# Tuning a helical minibinder against an AIG2-like protein

The target was a gamma-glutamylcyclotransferase AIG2-like domain-containing protein from Saprolegniaceae, possibly just one domain of it.

Target sequence: MTAPRLPFFVYGTLMKGFRNYDKHVRGFSSLRFVHDRAYVKRAALYHFEYGYPGLYATASDDCVYGELLTADDPAEYDQLLKDLDALEEYFAPNDPTNEYDRVRVQVHTADGGRIDAWVYYCKIPLENAKERVVSGDWRAYMTPMQQTMFL

Starting minibinder, 94 residues: DFEEFFERVFEEASKDLTEEQRERMYKFAKTFARKFLRLFENADDEQKEELKELFRELLEEMAEAAKLGYSDEDFYRLLFNFIVKWRLWRRRQE

The predicted pose of the binder on its target:
């Protein structure tokens, strides 16, 4: 049976304005942002030196922030799903060689809503991480700090 | 030819293992070779040479893990370390 056509929660390089969004997502004519700000509860975000973040489940109250997107045209959605699974190296449920596991998760929106979404959970061992992104917000983490502190 | 490369490198890495250890390692190595091929198919000539060297190192690490009786999870950890090494190498070429 085919996977349900849920929106994708993106939290790293697939967010609007990042390289993999431009490469893999922007070109779909039916692309739609369901919400431009959502979050996954009990999740932690890590930065890898090779430039990709990873989202991990945690018991703490920490959150990871991101965006919800989909494609309204079914053929475009199916291609998007295929392209994202390939990018994230997700092959099948419970495959131990998955670099990311694609999981159905209820994500939260600023208006208090809950939306079922596909979320890619990283399987790379944390010993390989450069550092934790404490805010859980990749966009904020990647925004250079202004040097106004020197004035 | 990939099959010839794989069998040659596997045989060399596993030469000091018992038959039981080699059979266990081979099962994981065949699975991991599929991941290697996905990377290899999309690589240029320089990248292909690095991938082959990293994969040879992976098999050597797996042979040591098999000899020491490491868990199945430890084999998957070695696979992910191979992927990380590959990505770090790619990053440094940029």
């Amino acid at each position: 049976m085919t996977a349900p056509r849920l929106p994708f929660f993106v939290y790293g390089t697939l967010m609007k304005g990042f390289r993999n969004y431009d490469k893999h997502v922007r070109g779909f004519s039916s692309l739609r942002f369901v919400h431009d700000r959502a979050y996954v509860k009990r999740a932690a975000l890590y930065h890898f030196e090779y430039g990709y973040p990873g989202l991990y489940a945690t018991a703490s109250d920490d959150c990871v922030y991101g965006e919800l997107l989909t494609a309204d045209d079914p053929a475009e959605y199916d291609q998007l799903l295929k392209d994202l699974d390939a990018l994230e190296e997700y092959f099948a449920p419970n495959d131990p060689t998955n670099e990311y596991d694609r999981v159905r998760v209820q994500v939260h929106t600023a208006d208090g809503g809950r939306i079922d979404a596909w979320v890619y959970y990283c399987k790379i061992p944390l010993e390989n991480a450069k550092e934790r992104v404490v805010s859980g917000d990749w966009r904020a983490y990647m925004t250079p700090m202004q040097q106004t502190m020197f004035l | 030819d990939f099959e010839e490369f794989f069998e040659r490198v596997f045989e060399e890495a596993s030469k000091d293992l018992t038959e039981e250890q080699r059979e266990r390692m081979y099962k994981f190595a065949k699975t991991f070779a599929r991941k290697f091929l996905r990377l290899f198919e999309n690589a240029d000539d320089e990248q292909k040479e690095e991938l082959k060297e990293l994969f040879r190192e992976l098999l050597e690490e797996m042979a040591e893990a098999a000899k020491l009786g490491y868990s199945d999870e430890d084999f998957y950890r070695l696979l992910f370390n191979f992927i990380v090494k590959w990505r770090l190498w790619r990053r440094r070429q940029e």

The site consisted mostly of target loops, with acidic residues (Glu49, Glu89, Glu99, Glu127) scattered among surfaces suited to nonpolar packing (Tyr50, Phe91, Pro96, Thr97, Ile124, Pro125). Helix 2 of the starting binder offered Lys35 and Arg38 to the target's Glu89, while helix 4 ran across the rest of the site.

All structures and changes in binding described here came from computation, and none was checked by experiment.

## Round 1: Glu53Arg and Asn81Ala

With Glu53Arg and Asn81Ala, computed binding went up. Position 53, on binder helix 3, made no lasting target contact in either form. On helix 4, alanine gave up a hydrogen bond to the target's Asn128, while the binder's Lys35 gained a salt bridge to target Glu99. These contacts did not clearly explain the gain. Both mutations were kept in the running best.

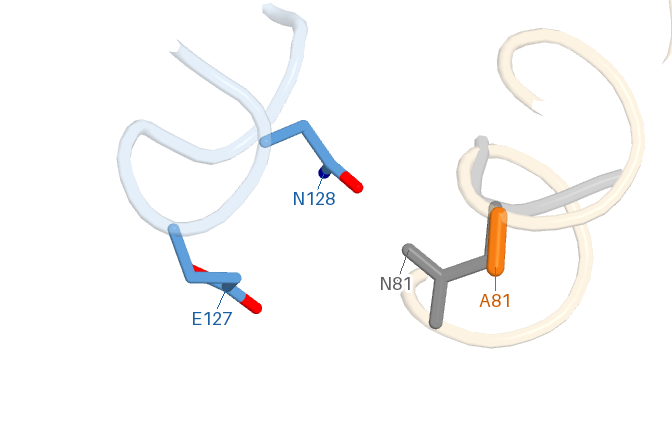
Asn81Ala near the target's Glu127 and Asn128, with the old side chain gray, the new one orange and target residues blue. The close-ups each come from a single predicted structure, whose polar contacts are dashed; the discussion ignores those that don't recur across predictions.

## Round 2: Glu60Gln, Phe80Trp, Arg90Leu and Arg91Phe

Glu60Gln, Phe80Trp, Arg90Leu and Arg91Phe together improved predicted binding. On helix 4, Trp80 kept the old ring's contacts with the target's Asn98, Glu99, Ile124 and Pro125, and also reached Thr97. The binder's new Phe91 lay against target Glu49 as well as Tyr50, and its neighbor Arg92 gained a salt bridge to that glutamate. Binder positions 60 and 90 stayed out of contact.

Broader aromatic packing may have helped, though no single mutation could be credited. All four were carried forward.

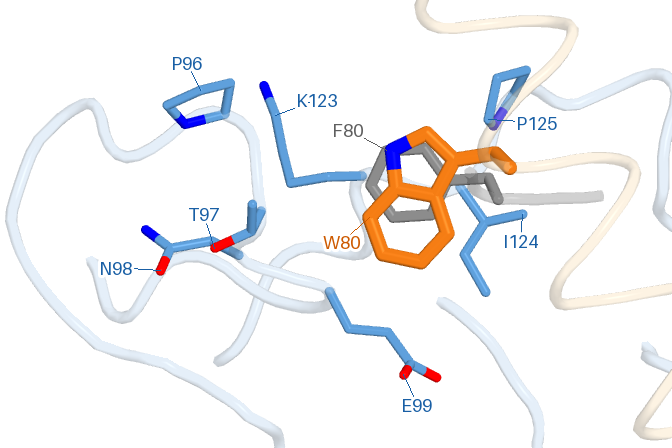
Phe80Trp among the target's Pro96 to Glu99 and Lys123 to Pro125.

## Round 3: Phe32Leu, Arg38Phe, Arg77Gly and Arg92Tyr

The set Phe32Leu, Arg38Phe, Arg77Gly and Arg92Tyr was predicted to be severely damaging. Replacing the arginines removed their salt bridges to the target's Glu89, Glu127 and Glu49, respectively, and Leu32 on binder helix 2 only grazed target Thr97. The binder's Phe38 found new packing and its Tyr92 a hydrogen bond, apparently too little compensation on so acidic a surface. The round 2 design remained the running best.

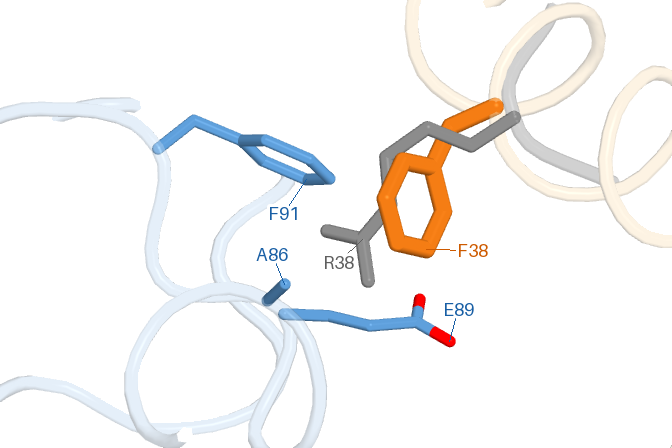
Arg38Phe by the target's Ala86, Glu89 and Phe91, with the old binder laid onto the new pose.

## Round 4: Arg34Lys and Leu88Phe

After Arg34Lys and Leu88Phe, computed binding went down. Arg34, on binder helix 2, had only skimmed the target, but Leu88 on helix 4 had rested against the target's Glu49 and Tyr50. Phenylalanine there touched only the glutamate, with which the binder's Phe91 and Arg92 both lost contact. The larger ring may have crowded this corner, and the pair was dropped.

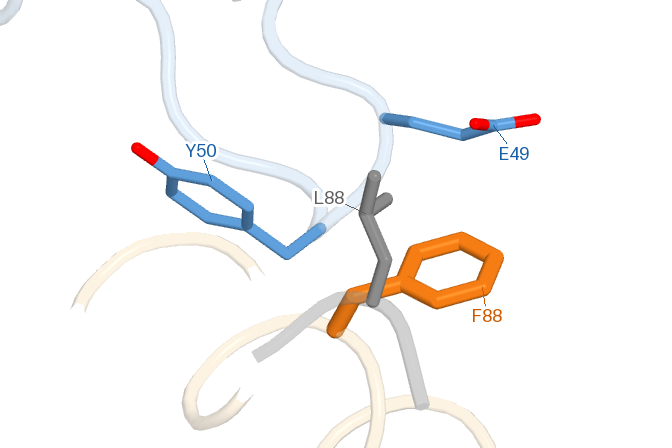
Leu88Phe beside the target's Glu49 and Tyr50.

## Round 5: Arg34Gly and Arg92Lys

Arg34Gly with Arg92Lys left predicted binding essentially unchanged. Glycine gave up faint contacts with the target's Asp95 and Thr97, and lysine merely brushed target Glu49 where arginine had formed a salt bridge. That bridge therefore seemed dispensable, at least with a positive charge still nearby. Neither mutation was kept.

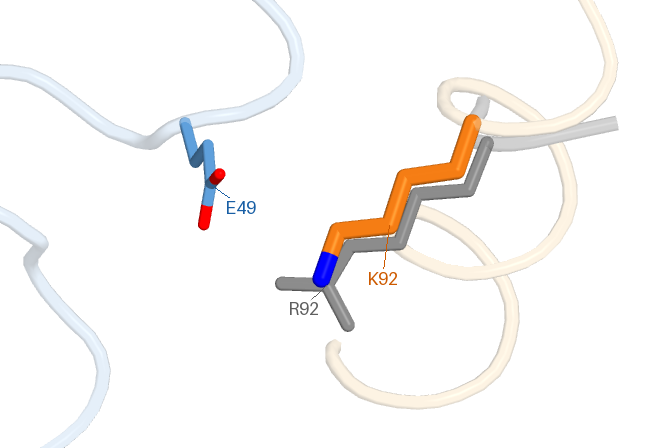
Arg92Lys next to the target's Glu49.

## Round 6: Thr31Ala, Leu37Arg, Tyr76Arg and Phe91Val

Combining Thr31Ala, Leu37Arg, Tyr76Arg and Phe91Val reduced predicted binding. The two helix 2 positions had little or no target contact. On helix 4, Arg76 hardly reached the target's Pro96, where tyrosine had nestled, and Val91 held target Tyr50 but lost Glu49. Aromatic rings pack well against proline and cover more surface than valine, so either loss could have mattered. The running best stood.

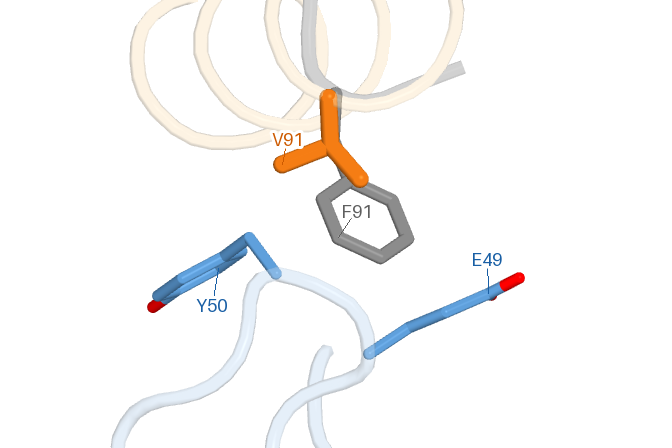
The binder's Phe91Val with the target's Glu49 and Tyr50.

## Round 7: Arg34Trp and Val84Ile

Arg34Trp and Val84Ile were predicted to be tolerated, with no clear gain. The binder's Trp34 met the target's Phe91, and Ile84 on helix 4 added target Tyr50 and Ile124 to valine's contact with Asn128. Meanwhile, binder Trp80 lost target Thr97 and Asn98, which may have offset the new packing. The pair was not carried forward.

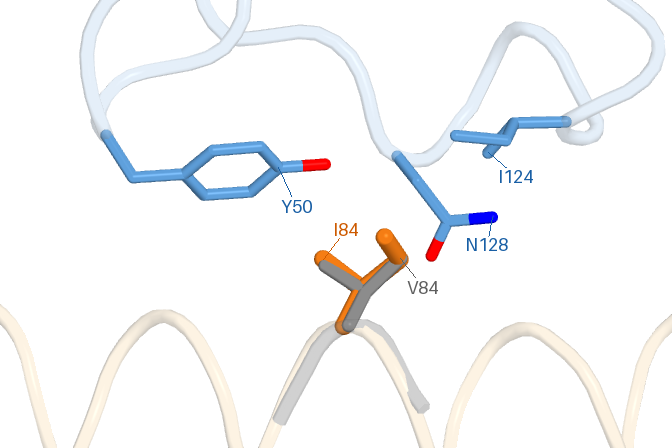
Val84Ile among the target's Tyr50, Ile124 and Asn128.

## Round 8: Arg34Ala, Val84Glu, Arg87Leu and Leu88Gln

With Arg34Ala, Val84Glu, Arg87Leu and Leu88Gln, computed binding fell sharply. The variant could not be placed reliably on the target, so its contacts were unknown. Two nonpolar contact residues on helix 4 had become polar, and leucine could not reproduce the salt bridge from binder Arg87 to target Glu99. Either change was a plausible cause, and the set was discarded.

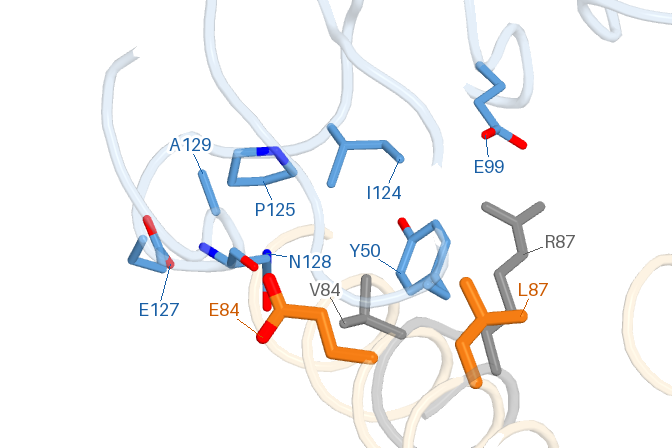
Arg87Leu and Val84Glu laid onto the earlier design's pose, near the target's Tyr50, Glu99, Ile124 and Asn128.

## Round 9: Arg87Ile and Arg92Glu

Arg87Ile plus Arg92Glu greatly reduced predicted binding. Isoleucine still leaned on the target's Tyr50, but both arginines' salt bridges, to target Glu99 and Glu49, were gone. Since round 5 had lost the latter harmlessly, the likelier causes were the missing charge at binder position 87 or repulsion from the new glutamate. The running best was retained.

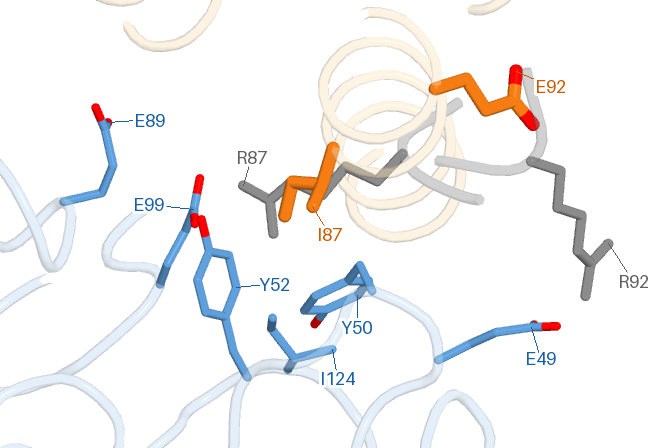
Arg87Ile and Arg92Glu with target residues including Glu49, Tyr50 and Glu99.

## Round 10: Phe32Thr, Arg34Val, Trp80Asn and Phe91Ile

Phe32Thr, Arg34Val, Trp80Asn and Phe91Ile were predicted to be highly damaging as a group. No trustworthy model of the complex emerged. Three aromatic side chains had left the binder's interface, including Trp80, which had spanned two target loops, so lost packing was a reasonable suspicion. None of the four was kept.

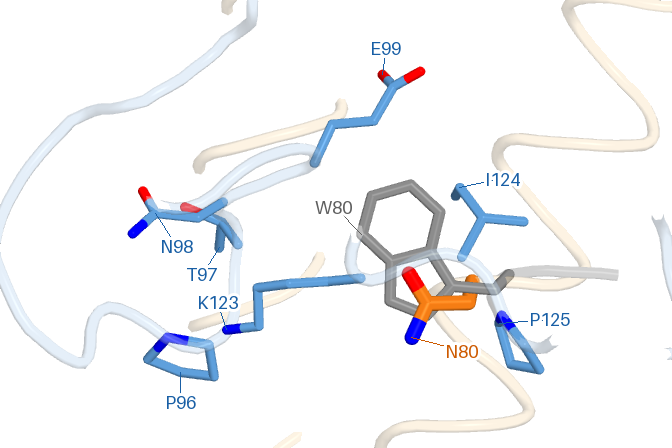
Trp80Asn with the target's Pro96 to Glu99 and Lys123 to Pro125.

## Round 11: Asp1Gly, Met25Leu, Arg34Asn and Arg38Lys

Following Asp1Gly, Met25Leu, Arg34Asn and Arg38Lys, computed binding held about level. The first three positions, at the binder's N-terminus and on helix 2, had little or no target contact. Lysine at position 38 preserved the salt bridge to the target's Glu89, suggesting that either positive side chain could serve. The running best did not change.

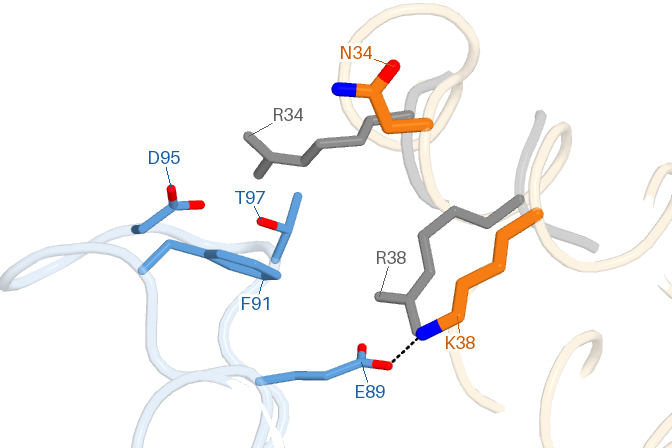
Arg38Lys and Arg34Asn near the target's Glu89, Phe91, Asp95 and Thr97.

## Round 12: Phe32Leu and Tyr76Val

Phe32Leu and Tyr76Val sent computed binding steeply down. From separate binder helices, the two rings had covered the target's adjacent Thr97 and Pro96. Leucine kept only a glancing contact and valine no steady one, while binder Trp80 also slipped from target Thr97 and Asn98. The smaller side chains probably left this loop poorly supported, and both were rejected.

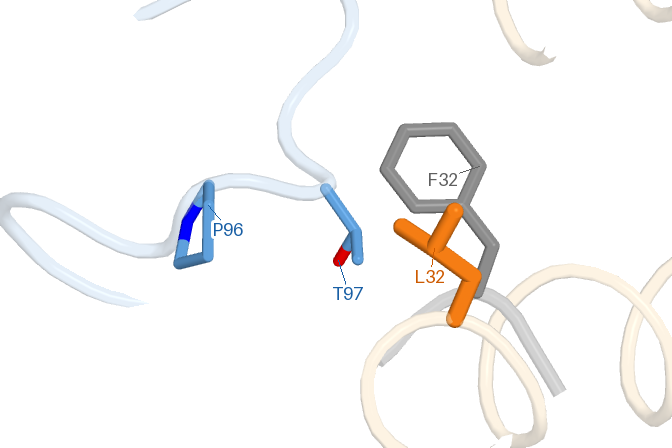
Phe32Leu beside the target's Pro96 and Thr97.

## Round 13: Arg34Tyr, Arg38Val, Ala81Asn and Phe91Val

For Arg34Tyr, Arg38Val, Ala81Asn and Phe91Val, predicted binding was much reduced. The binder's Tyr34 found no partner, Val38 could not pair with target Glu89, and Val91 again lost target Glu49. Restoring the binder's Asn81 brought back its hydrogen bond to target Asn128, but that apparently could not outweigh the lost charge and packing. The variant was set aside.

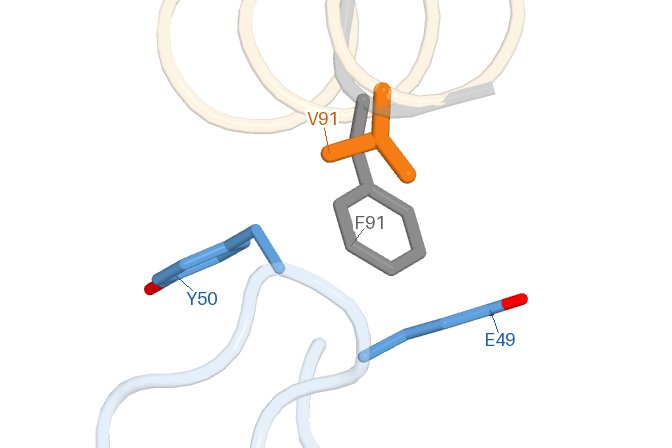
The binder's Phe91Val near the target's Glu49 and Tyr50.

## Round 14: Phe32Gln, Arg38Glu, Arg87Ile and Arg92Asn

Phe32Gln, Arg38Glu, Arg87Ile and Arg92Asn brought a large drop in computed binding. The binder's placement was too uncertain to read contacts from. The replaced arginines had paired with the target's Glu89, Glu99 and Glu49, so removing them while adding a negative charge probably spoiled the electrostatic match. The ring against target Thr97 was gone too. The round 2 design stayed in place.

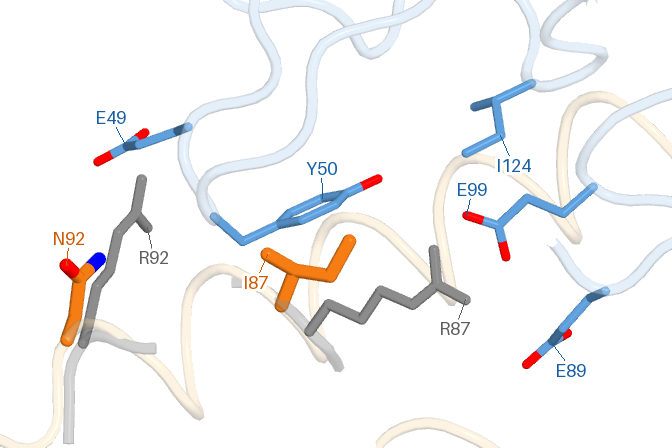
Arg87Ile and Arg92Asn laid onto the earlier design's pose, near the target's Glu49, Tyr50, Glu89 and Glu99.

## Round 15: Arg34Ala, Trp80Met, Val84Tyr and Leu88Asn

Together, Arg34Ala, Trp80Met, Val84Tyr and Leu88Asn were predicted to be very damaging. Methionine missed the target's Asn98 and Glu99, which tryptophan had covered, and asparagine scarcely met target Glu49 and Tyr50. The binder's Tyr84 reached more of the target than valine had, but seemingly could not make up for thinner packing on either side. These mutations were dropped.

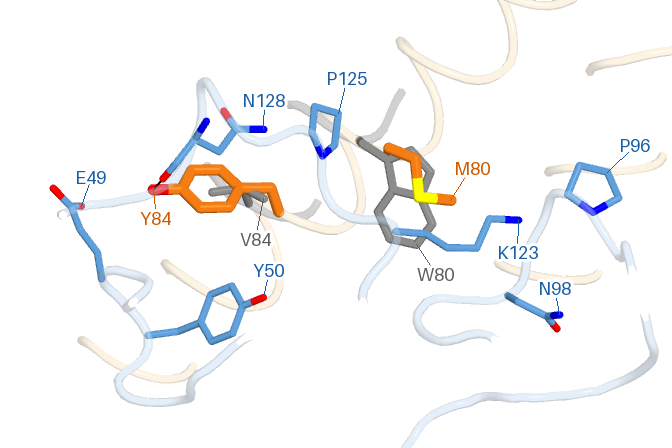
Trp80Met and Val84Tyr with target residues including Tyr50, Asn98, Pro125 and Asn128.

## Round 16: Phe32Trp and Arg92Leu

With Phe32Trp and Arg92Leu, predicted binding was reduced. Tryptophan sat against the target's Thr97 as phenylalanine had, but target Glu49 lost both its salt bridge and its contact with the binder's Phe91. Given the earlier tolerance of lysine, losing the charge at binder position 92 may have mattered, although the bulkier ring could not be ruled out. Neither mutation was adopted.

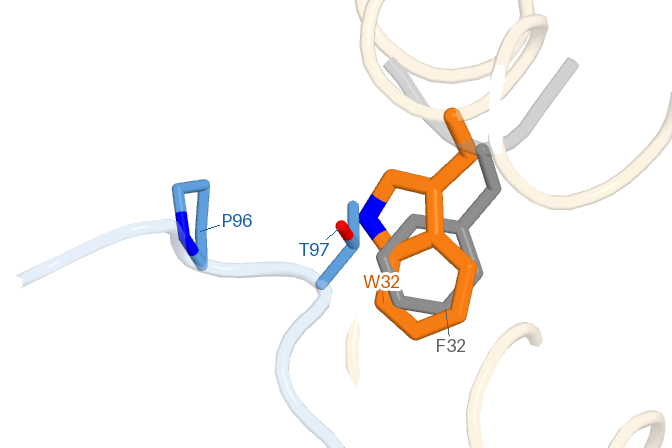
Phe32Trp next to the target's Pro96 and Thr97.

## Round 17: Arg38Lys and Leu88Val

Arg38Lys and Leu88Val were predicted to be advantageous. Lysine maintained the salt bridge to the target's Glu89, and valine still touched target Glu49 and Tyr50. The binder's Arg87 gained a hydrogen bond to that tyrosine, while its Trp80 lost target Thr97.

Because Arg38Lys had belonged to a neutral set in round 11, valine was the likelier contributor, perhaps by giving its neighbors room, but it was never tested alone. Both mutations entered the running best.

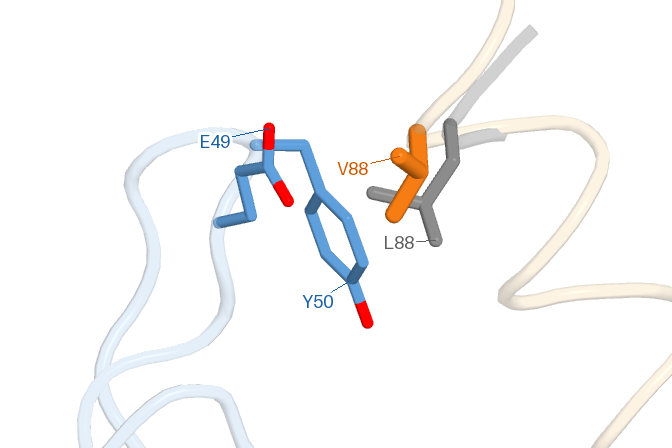
Leu88Val beside the target's Glu49 and Tyr50.

## The overall best design

The round 17 design was the best overall, with predicted binding greatly improved over the start. It carried Arg38Lys, Glu53Arg, Glu60Gln, Phe80Trp, Asn81Ala, Leu88Val, Arg90Leu and Arg91Phe, and its interface was modelled with confidence.

Final sequence: DFEEFFERVFEEASKDLTEEQRERMYKFAKTFARKFLKLFENADDEQKEELKRLFRELLQEMAEAAKLGYSDEDFYRLLWAFIVKWRVWLFRQE

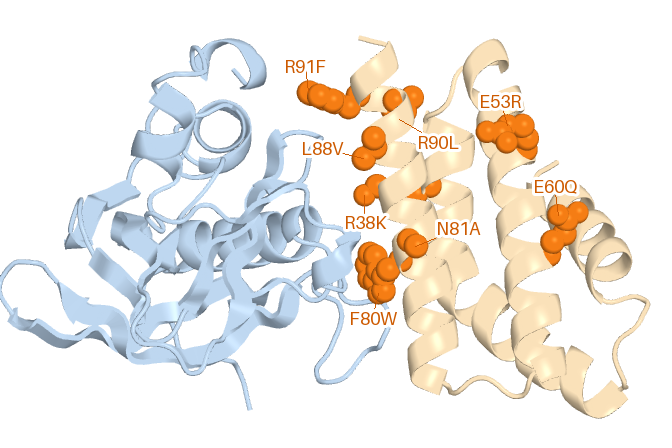
The whole final complex, with the target pale blue, the binder pale orange and side chains that differ from the start as orange spheres.

## What this target wants from a binder

The predictions favored positive side chains facing the target's glutamates: binder Lys35 and Lys or Arg at 38 for target Glu89, Arg77 for Glu127, Arg87 for Glu99, and Arg or Lys at 92 near Glu49.

They also favored aromatic rings against the loops. The binder's Phe32 and Tyr76 covered target Thr97 and Pro96, its Trp80 spanned the target loops bearing Glu99 and Ile124, and its Phe91 met target Glu49 and Tyr50. Between the rings, compact nonpolar residues did best: Val or Ile at binder position 84 and Val at 88. Binder position 34 accepted varied side chains, and the hydrogen bond from position 81 appeared unnecessary.

Since mutations always came in groups, each preference remained an inference. Taken together, the predictions argued against adding acidic residues to the binding face, stripping its positive charges, replacing its rings with nonaromatic side chains, or putting a bulky or polar residue at binder position 88.